Mutating an antibody Fv against Escherichia coli YdiL

The starting design is an antibody Fv, with a heavy chain (HC) and a light chain (LC), modelled against a loop and the neighbouring helices and strands of YdiL, an uncharacterized Escherichia coli protein.

Starting design: VH: EVQLVQSGAEVKKPGASVKVSCKASGYNITDYATHWVRQAPGQGLEWIGGIFPKKDQIKYRQKFQGRVTMTADTSTSTVYMELSSLRSEDTAVYYCARELPPDYSTQWNSGFDVWGQGTLVTVSS VL: DVQVTQSPSSLSASVGDRVTITCRSSQSPPNRLLRLEVSWYLHKPGKAPQLLIYETTNRASGVPDRFSGSGSGTDFTLTISSLQPEDFATYYCMQENRAPFTFGQGTKVEIK

Target: MNAYELQALRHIFAMTIDECATWIAQTGDSESWRQWENGKCAIPDRVVEQLLAMRQQRKKHLHAIIEKINNRIGNNTMRFFPDLTAFQRVYPDGNFIDWKIYQSVAAELYAHDLERLC

Every structure here comes from a model, and every effect on binding is computed from those structures, not measured. Numbering is sequential along each chain. Binder residues carry HC or LC, and all others belong to the target.

HC Phe52 and HC Gln57 lie against the target loop around Ile73, while HC Glu99 and LC Glu96 form salt bridges with Arg72. HC Trp108 rests on Ile65 and Lys68. LC Leu33 sits among aromatic target residues, LC Arg32 pairs with Asp98, and LC Arg98 pairs with Glu67. Each mutant is compared with the parent sequence, the best design up to that point.

1. What does LC A99S+F101L do? Prediction: it comes out about level, and the parent sequence stays. LC Ser99 keeps the backbone hydrogen bond to Asn71 and adds packing there, while LC Leu101 loses the phenylalanine's contact with Arg72 and Ile73. New heavy-chain contacts with Ile73 may compensate.

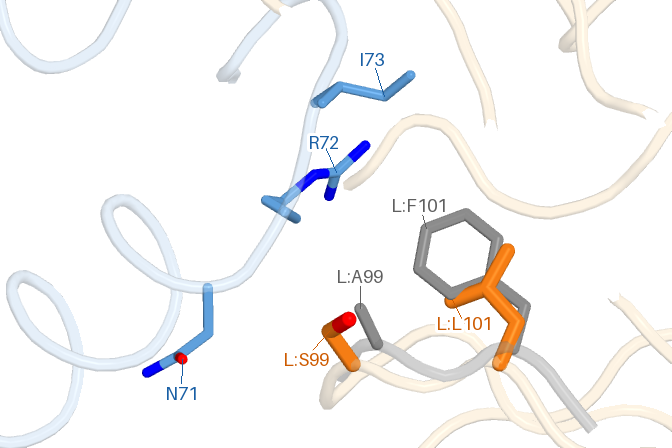
LC A99S+F101L beside target Asn71, Arg72 and Ile73, with old side chains gray, new ones orange and target residues blue. Each close-up shows one of several predicted models, with close polar atoms joined by dashes; some don't hold up in repeat predictions, and the text doesn't count them.

2. How does HC Y104V+N109Q fare in CDR-H3? Prediction: it is about as likely to bind, by the model, and is not kept. Valine gives up most of the tyrosine's packing on Cys118, and HC residue 109 only grazes the target in either form. The Cys118 contact therefore seems dispensable.

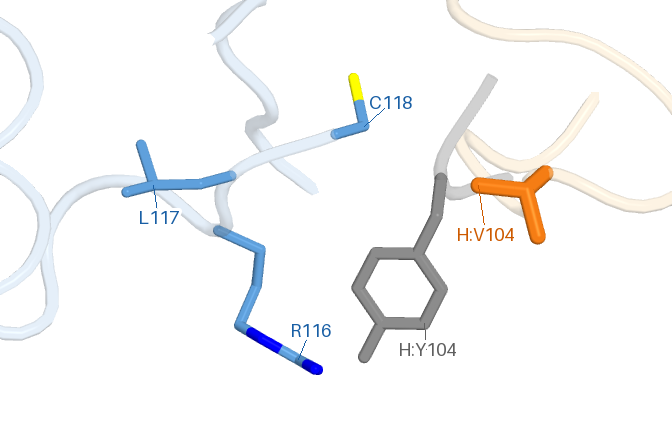
HC Y104V beside target Arg116, Leu117 and Cys118.

3. What about HC T106V+W108G in the same loop? Prediction: the mutant is superior by the score and becomes the parent sequence. Glycine gives up the tryptophan's packing on Ile65 and Lys68 and its hydrogen bond to Thr77. But where threonine hardly reached the target, HC Val106 packs against Val90 and Tyr91 and makes a backbone hydrogen bond with Arg79. Removing a bulky ring may let the loop resettle, though neither mutation is tested alone.

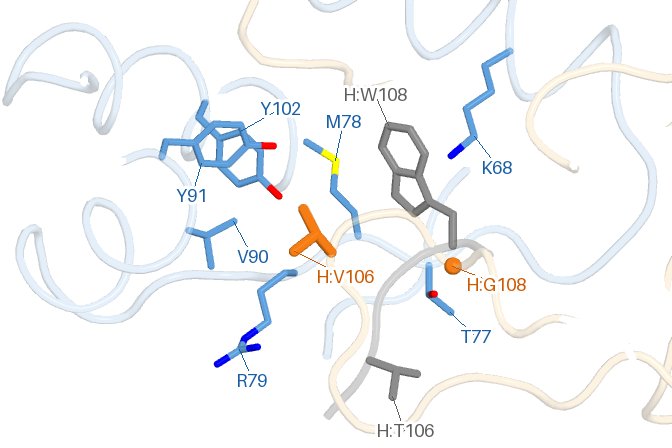
HC T106V+W108G near target Lys68, Thr77, Arg79, Val90 and Tyr91.

4. What follows from HC K55T+E99L? Prediction: it is far less likely to bind, by the model, and is dropped. In the parent, HC Lys55 hydrogen-bonds to the Gly74 backbone and HC Glu99 pairs with Arg72. The mutant cannot be placed reliably, so its contacts are unknown. Losing both polar partners of the target loop is a plausible cause.

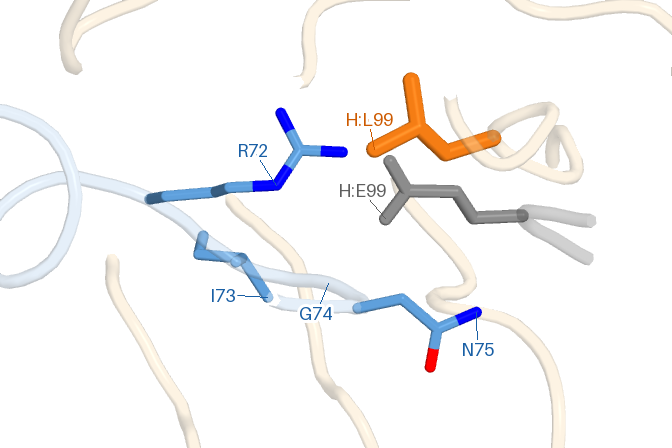
HC E99L with target Arg72, Ile73, Gly74 and Asn75.

5. Where does HC S110E + LC N31F+R35L land? Prediction: it comes out ahead, and all three mutations are carried forward. LC Phe31 trades a hydrogen bond to His61 for packing on Lys60 and His61. LC Leu35 stays against Tyr91 without the arginine's bond to the Val90 backbone, and HC Glu110 merely brushes Asn75 and Thr77. Nonpolar side chains may suit this helical surface, but the credit cannot be divided.

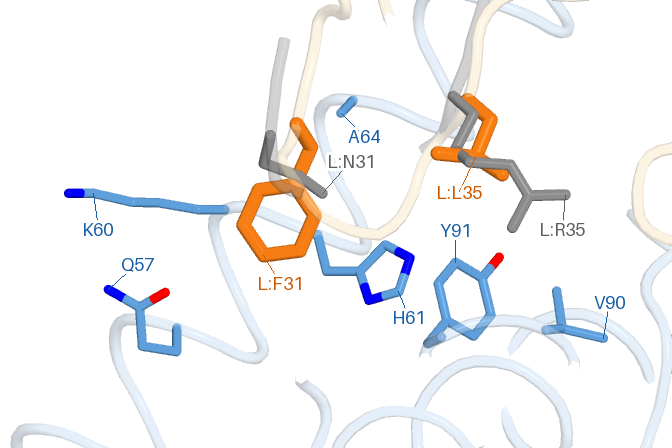
LC N31F+R35L near target Lys60, His61, Val90 and Tyr91.

6. How does LC F31H+R98E compare? Prediction: it is inferior by the score and is set aside. Histidine still lies on Lys60 and His61, and LC Glu98 still touches Asn71, but the salt bridge to Glu67 is gone. Placing an acid near another acid probably costs something, as may the smaller, more polar ring.

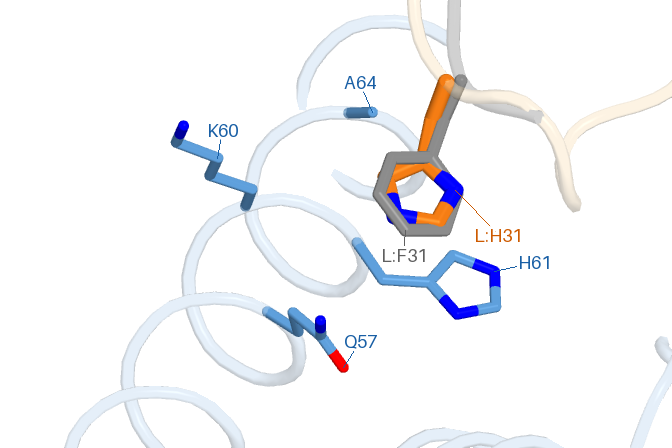
LC F31H near target Gln57, Lys60, His61 and Ala64.

7. What comes of HC Q107Y + LC L34V? Prediction: the score is about the same, so the parent sequence stands. Glutamine offered a backbone hydrogen bond to Lys68, whereas HC Tyr107 bonds to His61 and Tyr91 and packs on Ile65, Met78 and Tyr102. LC Val34 keeps Ala64 and Ile65. The richer contacts do not explain the tie.

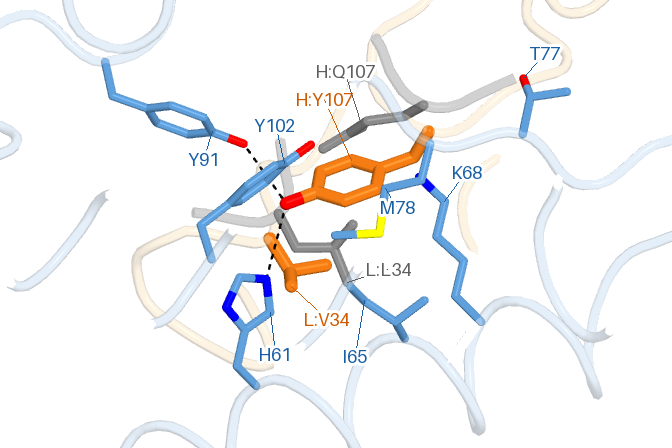
HC Q107Y + LC L34V among target His61, Ile65, Met78, Tyr91 and Tyr102.

8. And LC F31H+F101L? Prediction: this pair comes out behind and is discarded. Histidine again keeps Lys60 and His61, and leucine again lets go of Arg72 and Ile73. Since LC F101L is tolerated in mutant 1, suspicion falls on LC F31H, although that earlier mutant has a different parent and partner mutation.

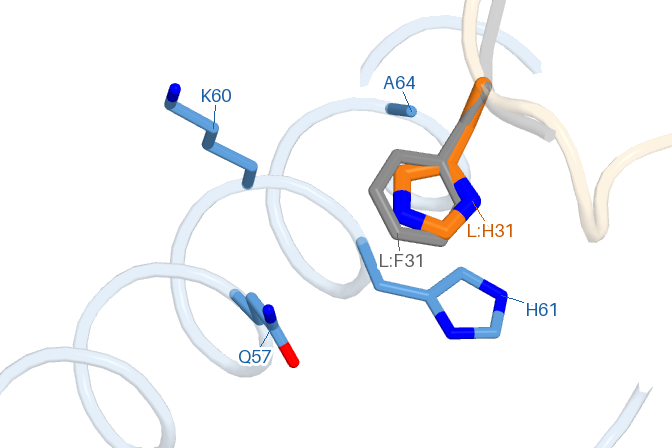
LC F31H with target Gln57, Lys60, His61 and Ala64.

9. What happens with HC Q107Y+E110Y + LC R98L? Prediction: binding is less likely, by the model, and nothing is kept. HC Tyr107 now lies on Arg79 and Val90, and HC Tyr110 gains packing and hydrogen bonds around Asn75. LC Leu98, however, loses both Glu67 and Asn71. As in mutant 6, losing that arginine may be the cost.

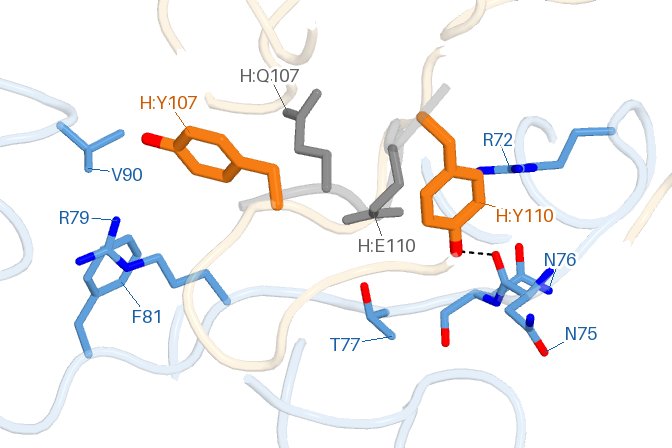
HC Q107Y+E110Y near target Arg72, Asn75, Asn76, Arg79 and Val90.

10. How does HC K55L+V106E + LC R32A turn out? Prediction: it is far inferior by the score and is dropped. The parent's residues engage Gly74, Arg79, Val90 and Asp98, but the mutant has no trustworthy placement to compare. A charge beside nonpolar Val90 or the lost Asp98 salt bridge could be responsible. So could replacing HC Lys55, a feature shared with mutant 4.

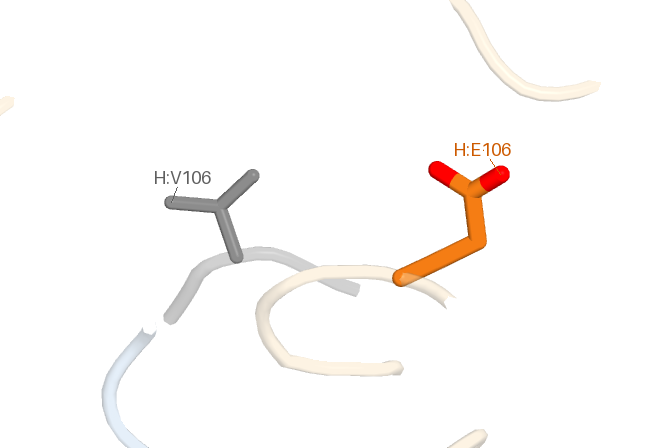
HC V106E, with the old binder laid onto the new pose.

11. What is the effect of HC G108S + LC R32K? Prediction: it comes out behind, leaving the parent sequence in place. HC Ser108 gains a backbone hydrogen bond to Thr77, but LC Lys32 loses the Asp98 salt bridge and only skims Gln57. Positive charge alone may not replace arginine's reach and forked tip, though serine could also restrict CDR-H3.

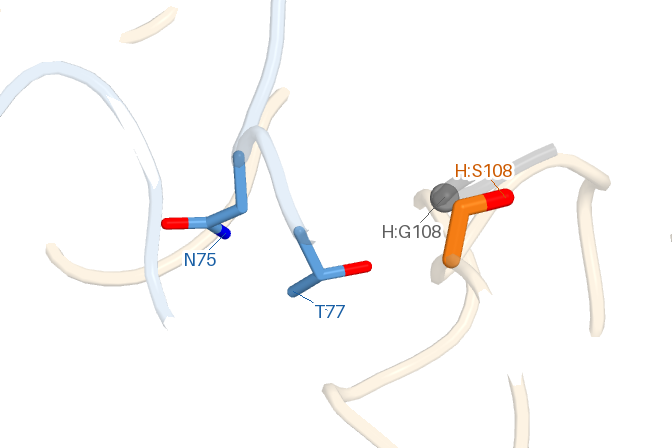
HC G108S beside target Asn75 and Thr77.

12. What do we get from HC H35F + LC E96Q? Prediction: it is more likely to bind, by the model, and becomes the parent sequence. HC Phe35 packs on Ile73, which histidine scarcely reached. LC Gln96 keeps its backbone hydrogen bond to Arg72 but loses the salt bridge. HC Glu99 loses its bridge too, while HC Glu110 now pairs with Lys68 and Arg72. Better cover for nonpolar Ile73, the rearranged charges, or both may account for the gain.

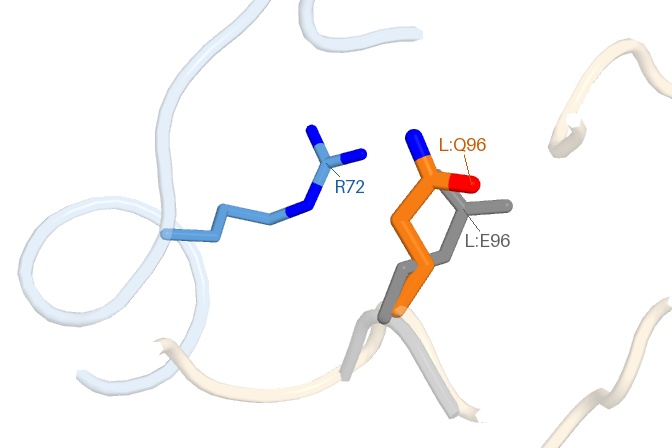
LC E96Q beside target Arg72.

13. Where does HC P102A + LC L34V stand? Prediction: it roughly ties with the parent sequence and is not adopted. HC Ala102 keeps Thr77 but loses Asn75, and LC Val34 keeps Ile65 but loses Ala64. HC Val106 regains contacts with Arg79 and Val90, perhaps offsetting the smaller side chains.

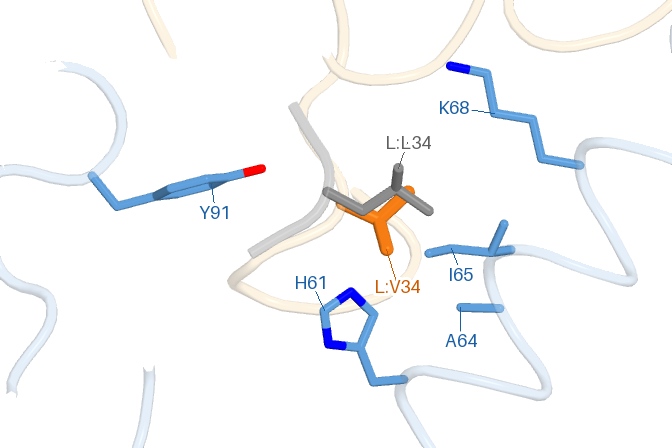
LC L34V near target His61, Ala64, Ile65 and Lys68.

14. What about HC S105T + LC A99V? Prediction: the score hardly moves, and the parent sequence stays. HC residue 105 has little or no contact either way. LC Val99 adds packing on Asn71 and Arg72 and preserves the bond to Asn71. That bond uses backbone atoms, which may be why alanine, serine and valine all serve.

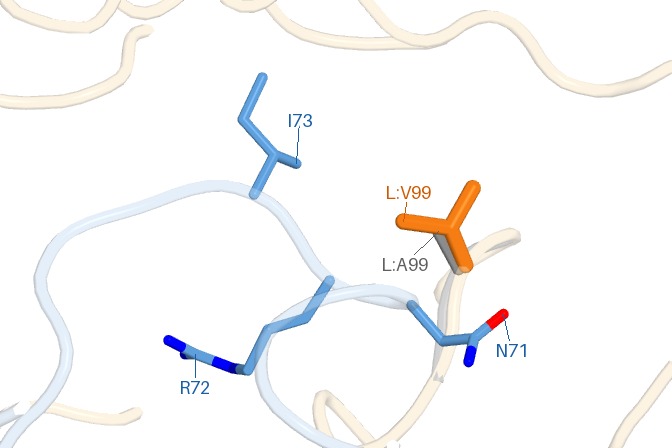
LC A99V beside target Asn71, Arg72 and Ile73.

15. How does HC I58Y+E110Y fare? Prediction: it is inferior by the score and is not kept. HC residue 58 remains at the fringe of Ile73. HC Tyr110 packs and hydrogen-bonds at Asn75 and Thr77 but forfeits the salt bridges to Lys68 and Arg72. This basic patch seems to prefer an acid, and mutant 9, with the same tyrosine, also falls behind.

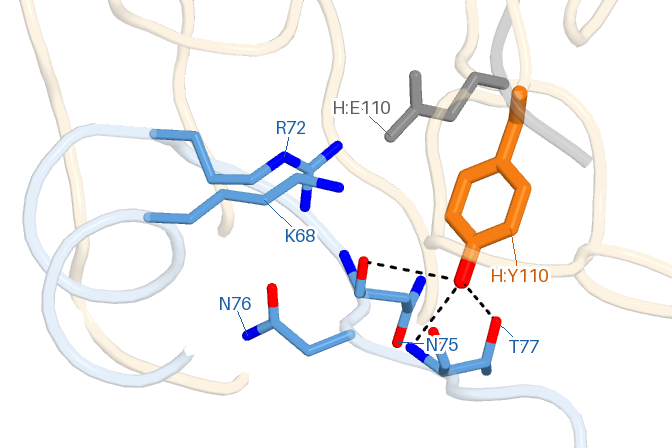
HC E110Y near target Lys68, Arg72, Asn75 and Thr77.

16. What does HC F35I+V106Q + LC L35V do? Prediction: it comes out slightly behind and is set aside. HC Ile35 loses the ring's contact with Ile73, HC Gln106 engages Arg79, and LC Val35 stays on Tyr91. The HC Glu110 salt bridges also disappear, a loss that new CDR-H3 hydrogen bonds to Thr77 and Tyr91 may soften.

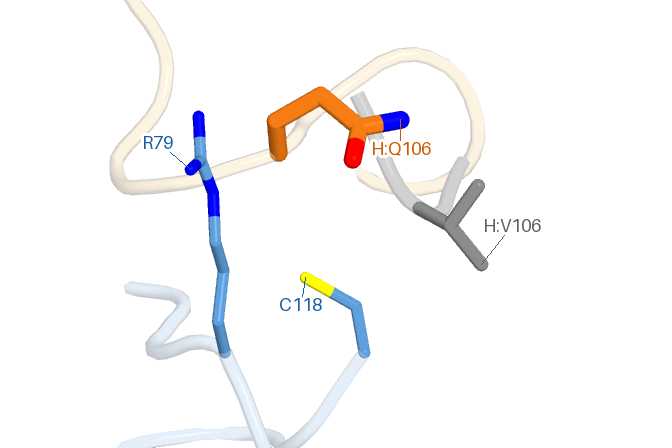
HC V106Q near target Arg79 and Cys118, with the old binder laid onto the new pose.

The best design overall is mutant 12, which carries HC H35F+T106V+W108G+S110E and LC N31F+R35L+E96Q. It comes out far ahead of the starting design in the prediction, with moderate confidence in its modelled interface.

Final design: VH: EVQLVQSGAEVKKPGASVKVSCKASGYNITDYATFWVRQAPGQGLEWIGGIFPKKDQIKYRQKFQGRVTMTADTSTSTVYMELSSLRSEDTAVYYCARELPPDYSVQGNEGFDVWGQGTLVTVSS VL: DVQVTQSPSSLSASVGDRVTITCRSSQSPPFRLLLLEVSWYLHKPGKAPQLLIYETTNRASGVPDRFSGSGSGTDFTLTISSLQPEDFATYYCMQQNRAPFTFGQGTKVEIK

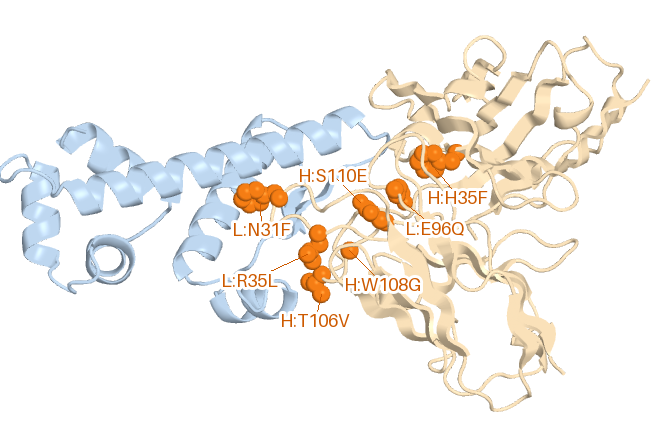
The whole final complex, with the target pale blue, the binder pale orange and side chains that differ from the start as orange spheres.

So what does YdiL want from a binder? The mutations come in groups, so the preference at any one position is an inference. The predictions favor aromatic cover for Ile73, supplied by HC Phe35, HC Phe52 and the apparently more replaceable LC Phe101. They also favor nonpolar packing from CDR-L1, with LC Phe31 on Lys60 and His61, and LC Leu33 and LC Leu35 on Tyr91.

Around that packing, they favor matched charges: LC Arg32 for Asp98, LC Arg98 for Glu67, and HC Glu110 for Lys68 and Arg72. CDR-H3 does well with HC Val106 and HC Gly108 together, while LC positions 34 and 99 tolerate modest swaps.

The predictions disfavor replacing either of those light-chain arginines, putting histidine at LC 31, or putting tyrosine at HC 110. The steepest predicted losses come when HC Lys55 is replaced alongside HC E99L, or alongside HC V106E + LC R32A. Extra contacts alone do not reliably put a design ahead, especially when a charge pair is given up in the same mutant.